# Side-chain replacements in a nanobody directed at a Clostridioides mangenotii winged helix-turn-helix protein

Target, a winged helix-turn-helix domain-containing protein (possibly a single domain of it): MELVSGNDVYNNLITAINSNKDRPKLLKSILNYVESVNSTTFSKRGLTIDISKQETKFKKYEIKLTETEFNLLKFFMQNENRILTIEEISANVWGSEYYSNTNVVSVYVSYLRNKIDKKLDVKFIHTIGKRGYMFK

Starting nanobody (VHH): QVQLQESGGGLVQPGGSLRLSCTASESTFSILLMGWYRQISGKERELVARILIKNGGPDYSDSVKGRFTITRDNTKNTVYLQMNSLKRGDTAVYYCNAVRLRSDSTDDIWGQGTQVTVSS

This is the structural model for those sequences.
Amino acid sequence: MELVSGNDVYNNLITAINSNKDRPKLLKSILNYVESVNSTTFSKRGLTIDISKQETKFKKYEIKLTETEFNLLKFFMQNENRILTIEEISANVWGSEYYSNTNVVSVYVSYLRNKIDKKLDVKFIHTIGKRGYMFK
Amino acid sequence: QVQLQESGGGLVQPGGSLRLSCTASESTFSILLMGWYRQISGKERELVARILIKNGGPDYSDSVKGRFTITRDNTKNTVYLQMNSLKRGDTAVYYCNAVRLRSDSTDDIWGQGTQVTVSS
């Protein structure tokens, strides 16, 4: 099945609704829309994750992350350009705010930084004082 | 101050199993994580497995997932690494690691290492 942009899917649906004539085209447009909103890849400045394959790459180079490190990066990339509090990170990555009062979040951010920011000599993960972290 | 005592390494044939253990000399109260890293000759030390000591599950490198299992026994201040389906590429010195909370920071504590050799 071909991936299309969200605008294309929307326009196809509007056209099919207005024409009343093309149930196969309407069904195809609905399926394409569902697939477009279920995108499994995120990219920024050459860094790419594929959620379905649990793969991380910088340009053409694979970066090997543990499952927890991948989930942390995924959460950052799904929420880029926003301050993520320690509580949010703990809840999303570990299913509980329990670790927001420990150093576990900062330890895993350090693990992730070592594999991405330091190794690639770029800065993706920013510490924002005591408020938390931002991916940009 | 905290010391890690490792055991269980040795020589084994491909497809075999070994069980490593690592005991902390003090209570694991201040320890956040314990686990194993390995150093394959000529390569950098790499993560094998780690486990959160409280309220958390294990975390594995891709190269060992499905073959190795890390568990903990907090009553004995000990973590175990069950290594099954061993391959020649698993030959390395295996180091126990603990991440200990101190005041405003954390410390890495390392064991002396135990040799695992997979050879026919």

The starting site was largely helical. Binder L32 and L33 in CDR1 lay against target N103, V104, Y108 and Y111, while CDR2 reached from the target's Y99 loop to its polar T66–E69 stretch. Binder R50 and K65 formed salt bridges with target E69 and E67, respectively, and CDR3 rested on target N103.

All structures and binding effects described here were computed, and none was measured. Numbering is sequential along each chain and follows no antibody scheme. Replacements always refer to the binder, and each mutant was built on the incumbent, the best design up to that point.

## 1. L52V/D59N/V99L

Versus the incumbent, L52V/D59N/V99L was predicted to bind far worse. No reliable pose emerged. In CDR2, L52 had packed against target Y99 and V104, and D59 had hydrogen-bonded to target T66 and T68; V99 in CDR3 had only grazed the target. Asparagine lacks aspartate's charge and may accept those bonds less well, but its effect was not isolated.

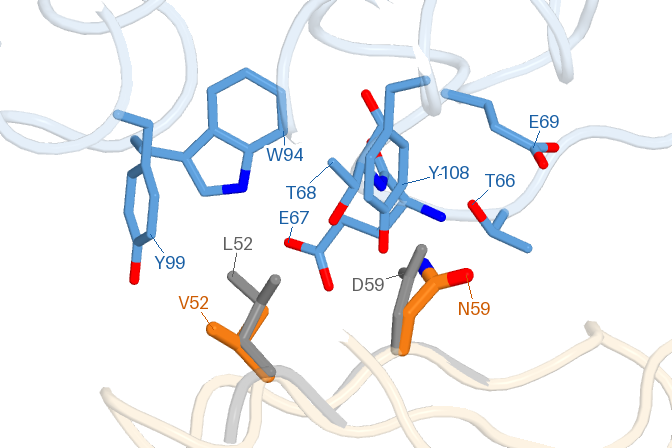
D59N and L52V laid onto the incumbent's pose near target T66, T68 and Y99, with old side chains gray, new ones orange and target residues blue. Each close-up shows one of several predicted models, with close polar atoms joined by dashes; the text counts only contacts that most of the models share.

## 2. L33A/L52V/N55F

With L33A/L52V/N55F, predicted binding deteriorated. The pose shifted, and A33 touched target V107 where leucine had met Y108 and Y111. V52 lay on target V104 and V107, and F55 in CDR2 on W94, Y98 and V104. CDR2 lost its backbone hydrogen bonds to target Y99, and binder R50 left target Y108. The new hydrophobic contacts apparently did not compensate.

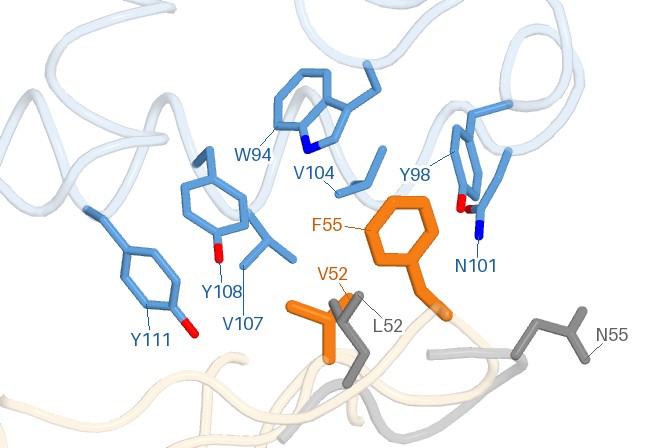
L52V and N55F near target W94, Y98 and V104, with the old binder laid onto the new pose.

## 3. K54H

With K54H in place, the binder was expected to bind about as well as before. The backbone of K54 in CDR2 had hydrogen-bonded to target Y99, whereas histidine made no persistent contact, and binder L32 gained target V107. Neither the lysine nor that bond seemed essential.

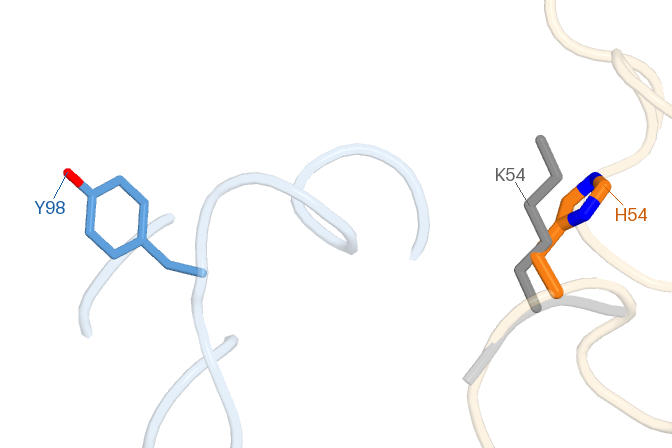
K54H beside target Y98.

## 4. D59Q/V99L

D59Q/V99L was predicted to be highly detrimental. The complex could not be modelled reliably. Glutamine is longer than aspartate and neutral, so it may fit the target's T66 and T68 poorly. However, V99L was also present in mutant 1, and crowding near target V107 and Y111 could equally explain both results.

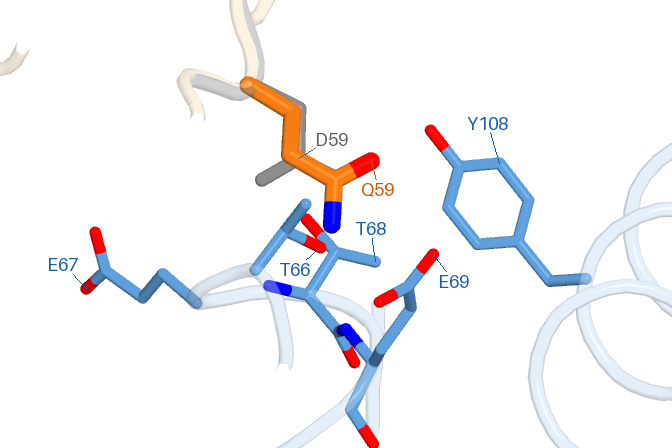
D59Q laid onto the incumbent's pose near target T66 and T68.

## 5. L101I

Against the incumbent, L101I was modelled as binding about equally well. In CDR3, leucine had packed against target N103, which isoleucine only brushed, while binder L32 gained target V107. Close packing by this side chain probably contributed little.

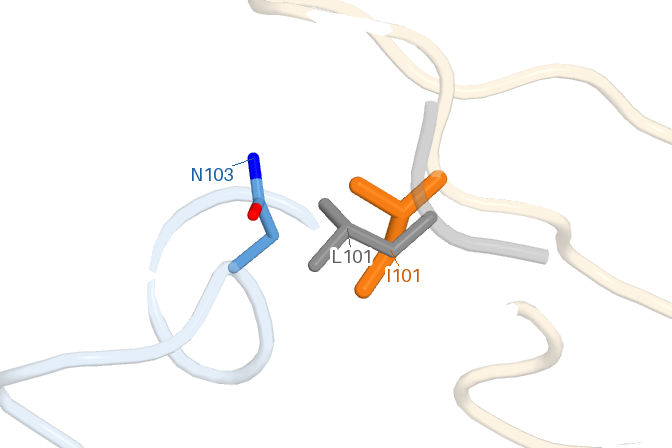
L101I beside target N103.

## 6. L33W/L101T

Predicted binding deteriorated sharply with L33W/L101T. No dependable pose was found. Tryptophan may be too bulky for the space leucine filled against target Y108 and Y111, although the polar threonine, replacing the leucine on target N103, may have contributed.

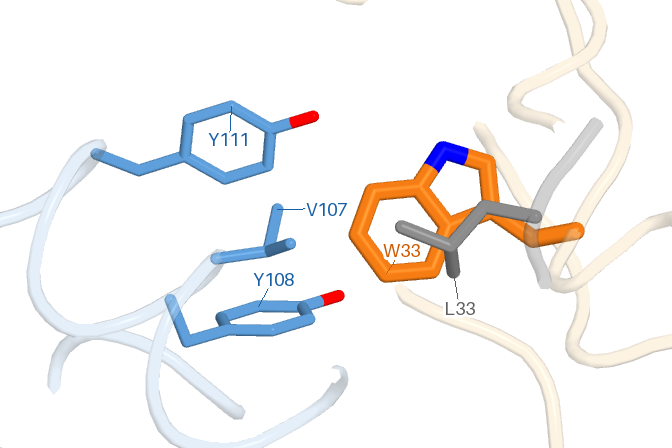
L33W near target V107, Y108 and Y111.

## 7. L33P/N55D/D59H

Carrying L33P/N55D/D59H, the binder was expected to bind far worse. Its placement was uncertain. Proline constrained the backbone facing the target's tyrosines, aspartate added charge near target Y98, and histidine removed the carboxylate that had served target T66 and T68. Any of these could have been responsible.

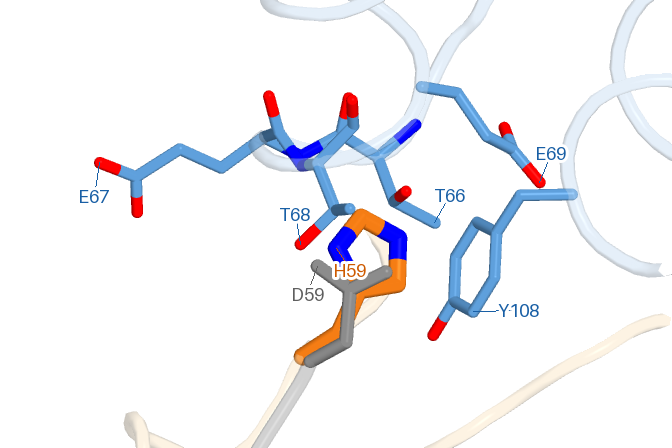
D59H laid onto the incumbent's pose near target T66 and T68.

## 8. L33S

L33S was predicted to be strongly detrimental. This replacement alone left the binder without a credible pose. A small, polar serine cannot cover target Y108 and Y111 as leucine did, suggesting that hydrophobic packing here anchored the interface.

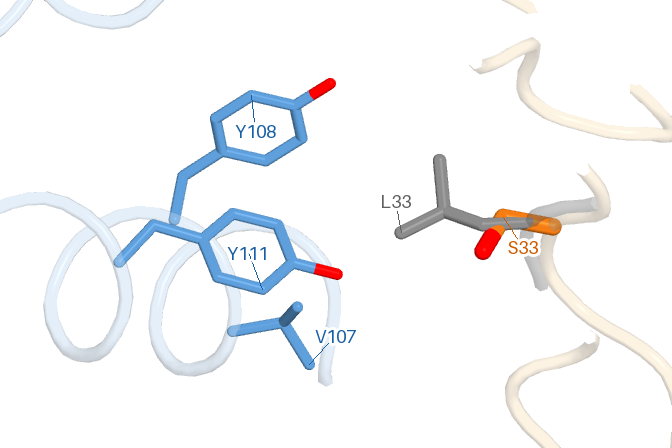
L33S laid onto the incumbent's pose near target Y108 and Y111.

## 9. L32V/R50Q/G56P

Relative to the incumbent, L32V/R50Q/G56P was computed to bind far worse. No pose could be assigned with confidence. Glutamine could not keep R50's salt bridge with target E69, valine shortened the side chain on target N103 and V104, and proline stiffened the CDR2 backbone that had bonded to target Y99. These effects could not be separated.

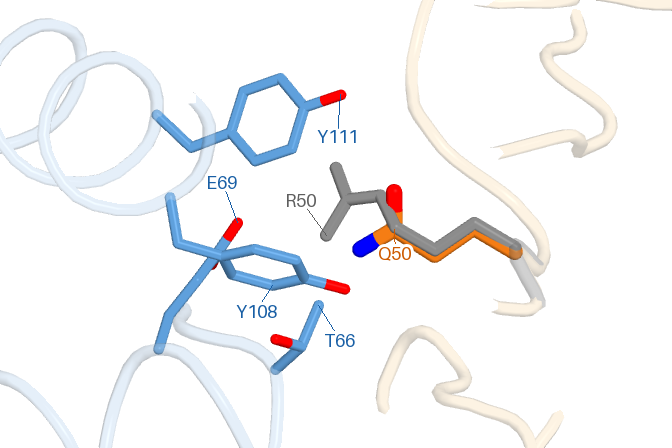
R50Q laid onto the incumbent's pose near target E69, Y108 and Y111.

## 10. L32K/L52E

With L32K/L52E, predicted binding fell steeply. K32 only skimmed target T102 and V104, and E52 kept target V104 but lost Y99, as did the CDR2 backbone. New contacts from binder L33 to target V107 and binder R50 to target Y108 did not offset the change. Placing charges beside the hydrophobic target V104 was plausibly costly.

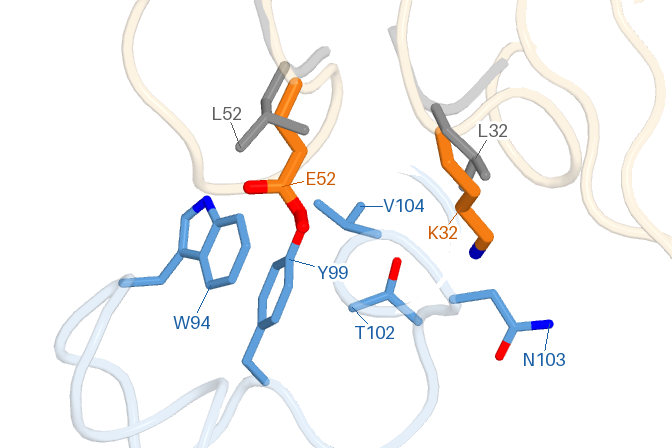
L52E and L32K near target W94, Y99, N103 and V104.

## 11. L33K

With L33K in place, the binder was expected to bind far worse. Modelling gave no trustworthy pose. Lysine has a long aliphatic stem, but its charged tip presumably suited target Y108 and Y111 poorly, again pointing to a need for nonpolar packing.

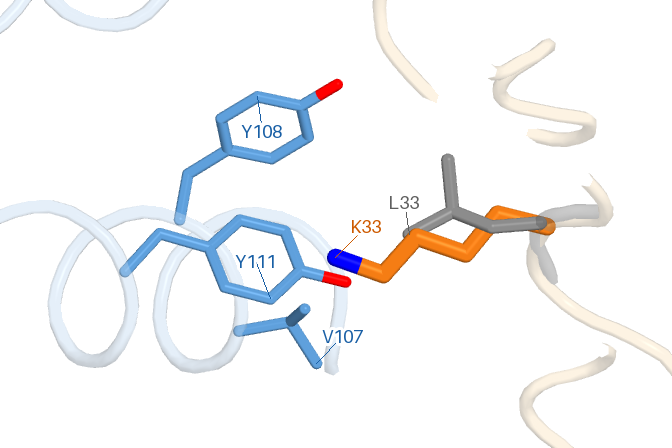
L33K laid onto the incumbent's pose near target Y108 and Y111.

## 12. L52V

L52V was predicted to be beneficial, and this mutant became the incumbent. Valine kept target V104 but released Y99, and the backbone hydrogen bonds from binder K54, N55 and G56 to that tyrosine disappeared. Binder L33 and V99 both gained packing on target V107, so the shorter side chain may have let the binder settle against that helix. The losses in mutants 1 and 2 therefore probably arose from the accompanying replacements.

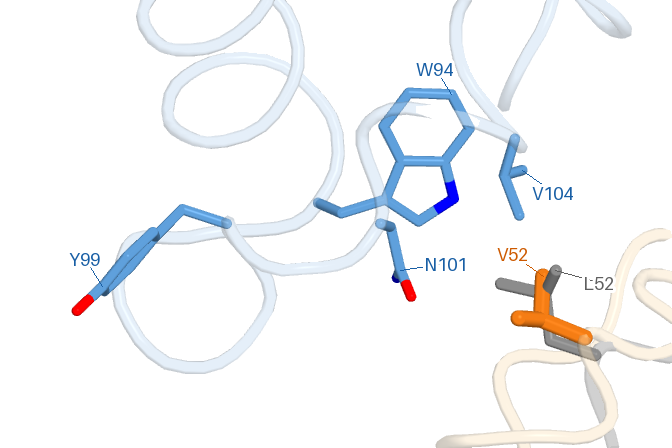
L52V near target W94, Y99 and V104.

## 13. L32N/S103R

Versus the new incumbent, L32N/S103R was predicted to bind worse. N32 retained only marginal contact with target N103 and V104, and position 103 in CDR3 made no lasting contact as either serine or arginine. Binder L101 gained target V107, while binder N55 lost target Y98. Leucine's packing may have been given up without a hydrogen bond in return, though an indirect effect of arginine remained possible.

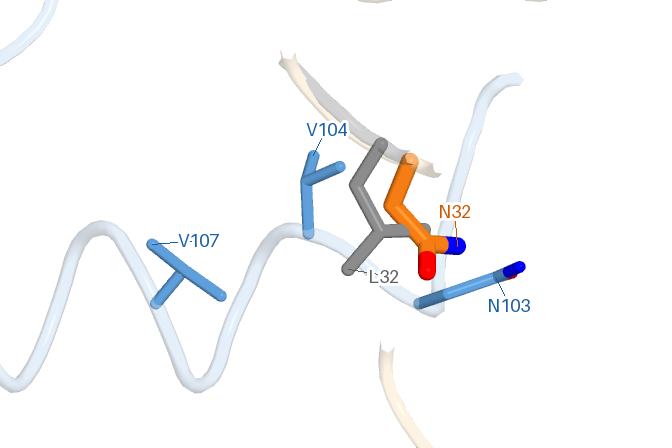
L32N near target N103, V104 and V107.

## 14. L32D/K54A/L101G

Predicted binding improved with L32D/K54A/L101G, and all three replacements were carried forward. D32 packed on target N103 but not V104, A54 had no stable contact, and G101 only lightly touched target N103, S106 and V107. CDR3 gained new partners: the backbone of binder R102 hydrogen-bonded to target S106, and binder D104 formed a salt bridge with target R113 and a hydrogen bond with T127 on a target strand. Glycine may have freed the loop to reach them, but it was not tested alone.

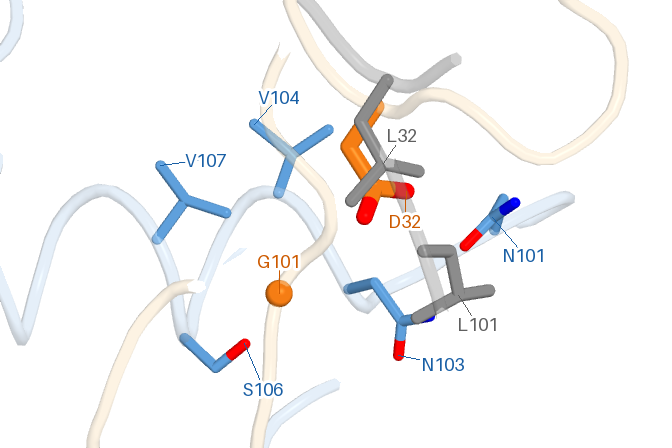
L32D and L101G near target N103, V104, S106 and V107.

## 15. P58I/D104E

With P58I/D104E in place, the binder was expected to bind better, and it became the incumbent. I58 in CDR2, like proline, scarcely touched target T68. E104 kept the salt bridge to target R113 and the hydrogen bond to T127. Elsewhere, binder D32 and R50 gained hydrogen bonds to target T102 and Y108, respectively, and binder N55 moved from target Y98 to W94. Glutamate's longer reach or the removal of proline may have allowed this adjustment; the contacts did not show which.

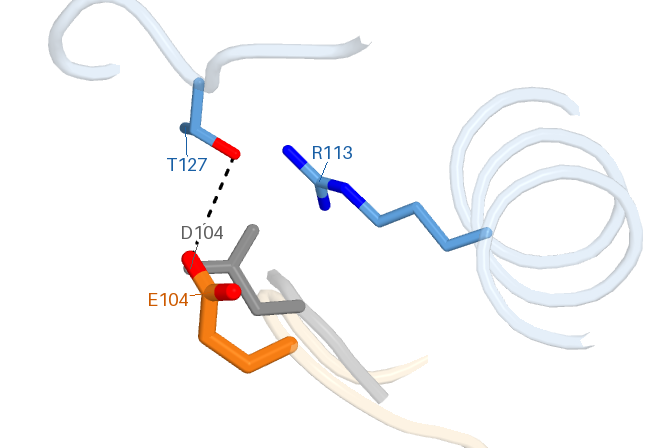
D104E near target R113 and T127.

## 16. V52L

The reversion V52L was predicted to be detrimental. Leucine packed on target W94 and V104, as valine had, but binder D32 lost its hydrogen bond to target T102, and binder L33 and R50 lost packing and hydrogen bonding, respectively, to target Y108. Consistent with mutant 12, the larger side chain seemed to hinder the fit of its neighbors.

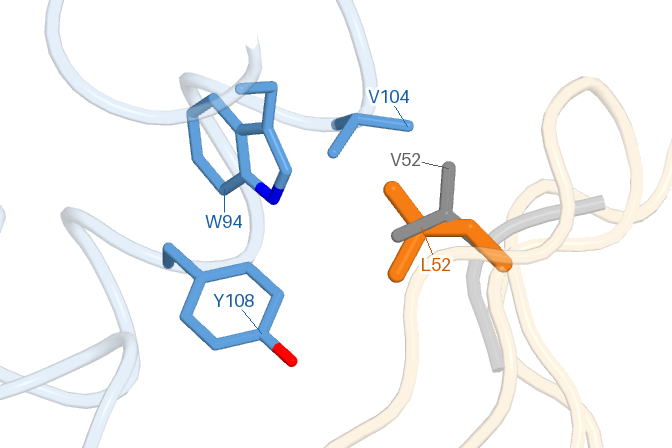
V52L near target W94, V104 and Y108.

## 17. D32N/A54R/G101I

Compared with the incumbent, D32N/A54R/G101I was modelled as binding far worse. N32 lost the hydrogen bonds to target T102 and the N103 backbone, and R54 exchanged alanine's packing on target T102 for glancing contacts. I101 packed on target N103 and V107 but lacked glycine's backbone hydrogen bond to N103, and binder E104 lost target R113 and T127. Isoleucine had been tolerated before CDR3 reached those residues, so its bulk may have obstructed only the later arrangement. Its share of the loss was not isolated.

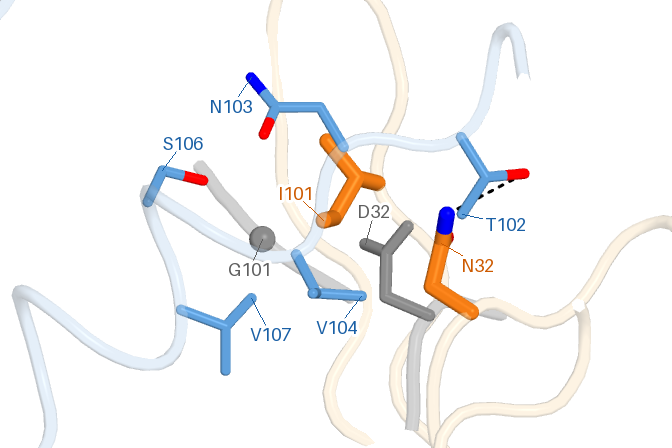
D32N and G101I near target T102, N103 and V107.

## The final design and what the target favors

The best design was mutant 15, carrying L32D/L52V/K54A/P58I/L101G/D104E. It was predicted to bind far better than the starting nanobody, with a confidently modelled interface.

Final nanobody: QVQLQESGGGLVQPGGSLRLSCTASESTFSIDLMGWYRQISGKERELVARIVIANGGIDYSDSVKGRFTITRDNTKNTVYLQMNSLKRGDTAVYYCNAVRGRSESTDDIWGQGTQVTVSS

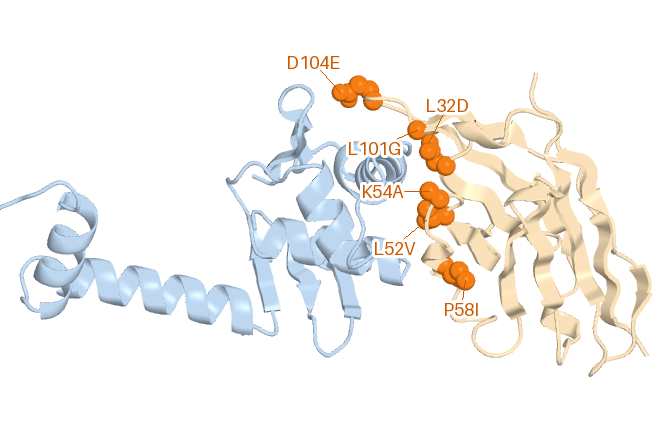
The final complex, with the target pale blue, the binder pale orange and side chains that differ from the start as orange spheres.

The predictions favored a hydrophobic center, with leucine at binder position 33 against target Y108 and Y111, and valine rather than leucine at 52 against target W94 and V104. These positions had the clearest evidence, from single replacements. Binder V99 and T106 added packing on target V107.

Around this center, the favored designs kept binder R50 paired with target E69, K65 with target E67, and D59 hydrogen-bonded to target T66, T68 and Y108. They added aspartate at 32 for target T102 and N103, small residues at 54 and 101, and an acidic side chain at 104 for target R113 and T127. These preferences rested on contacts and combined replacements, and were less certain.

The predictions argued against polar or charged residues at 33, and more tentatively against charge at 52, replacing R50 or D59, enlarging V99, or restoring bulk at 101 once CDR3 had reached target R113. Backbone hydrogen bonds to target Y99 appeared dispensable.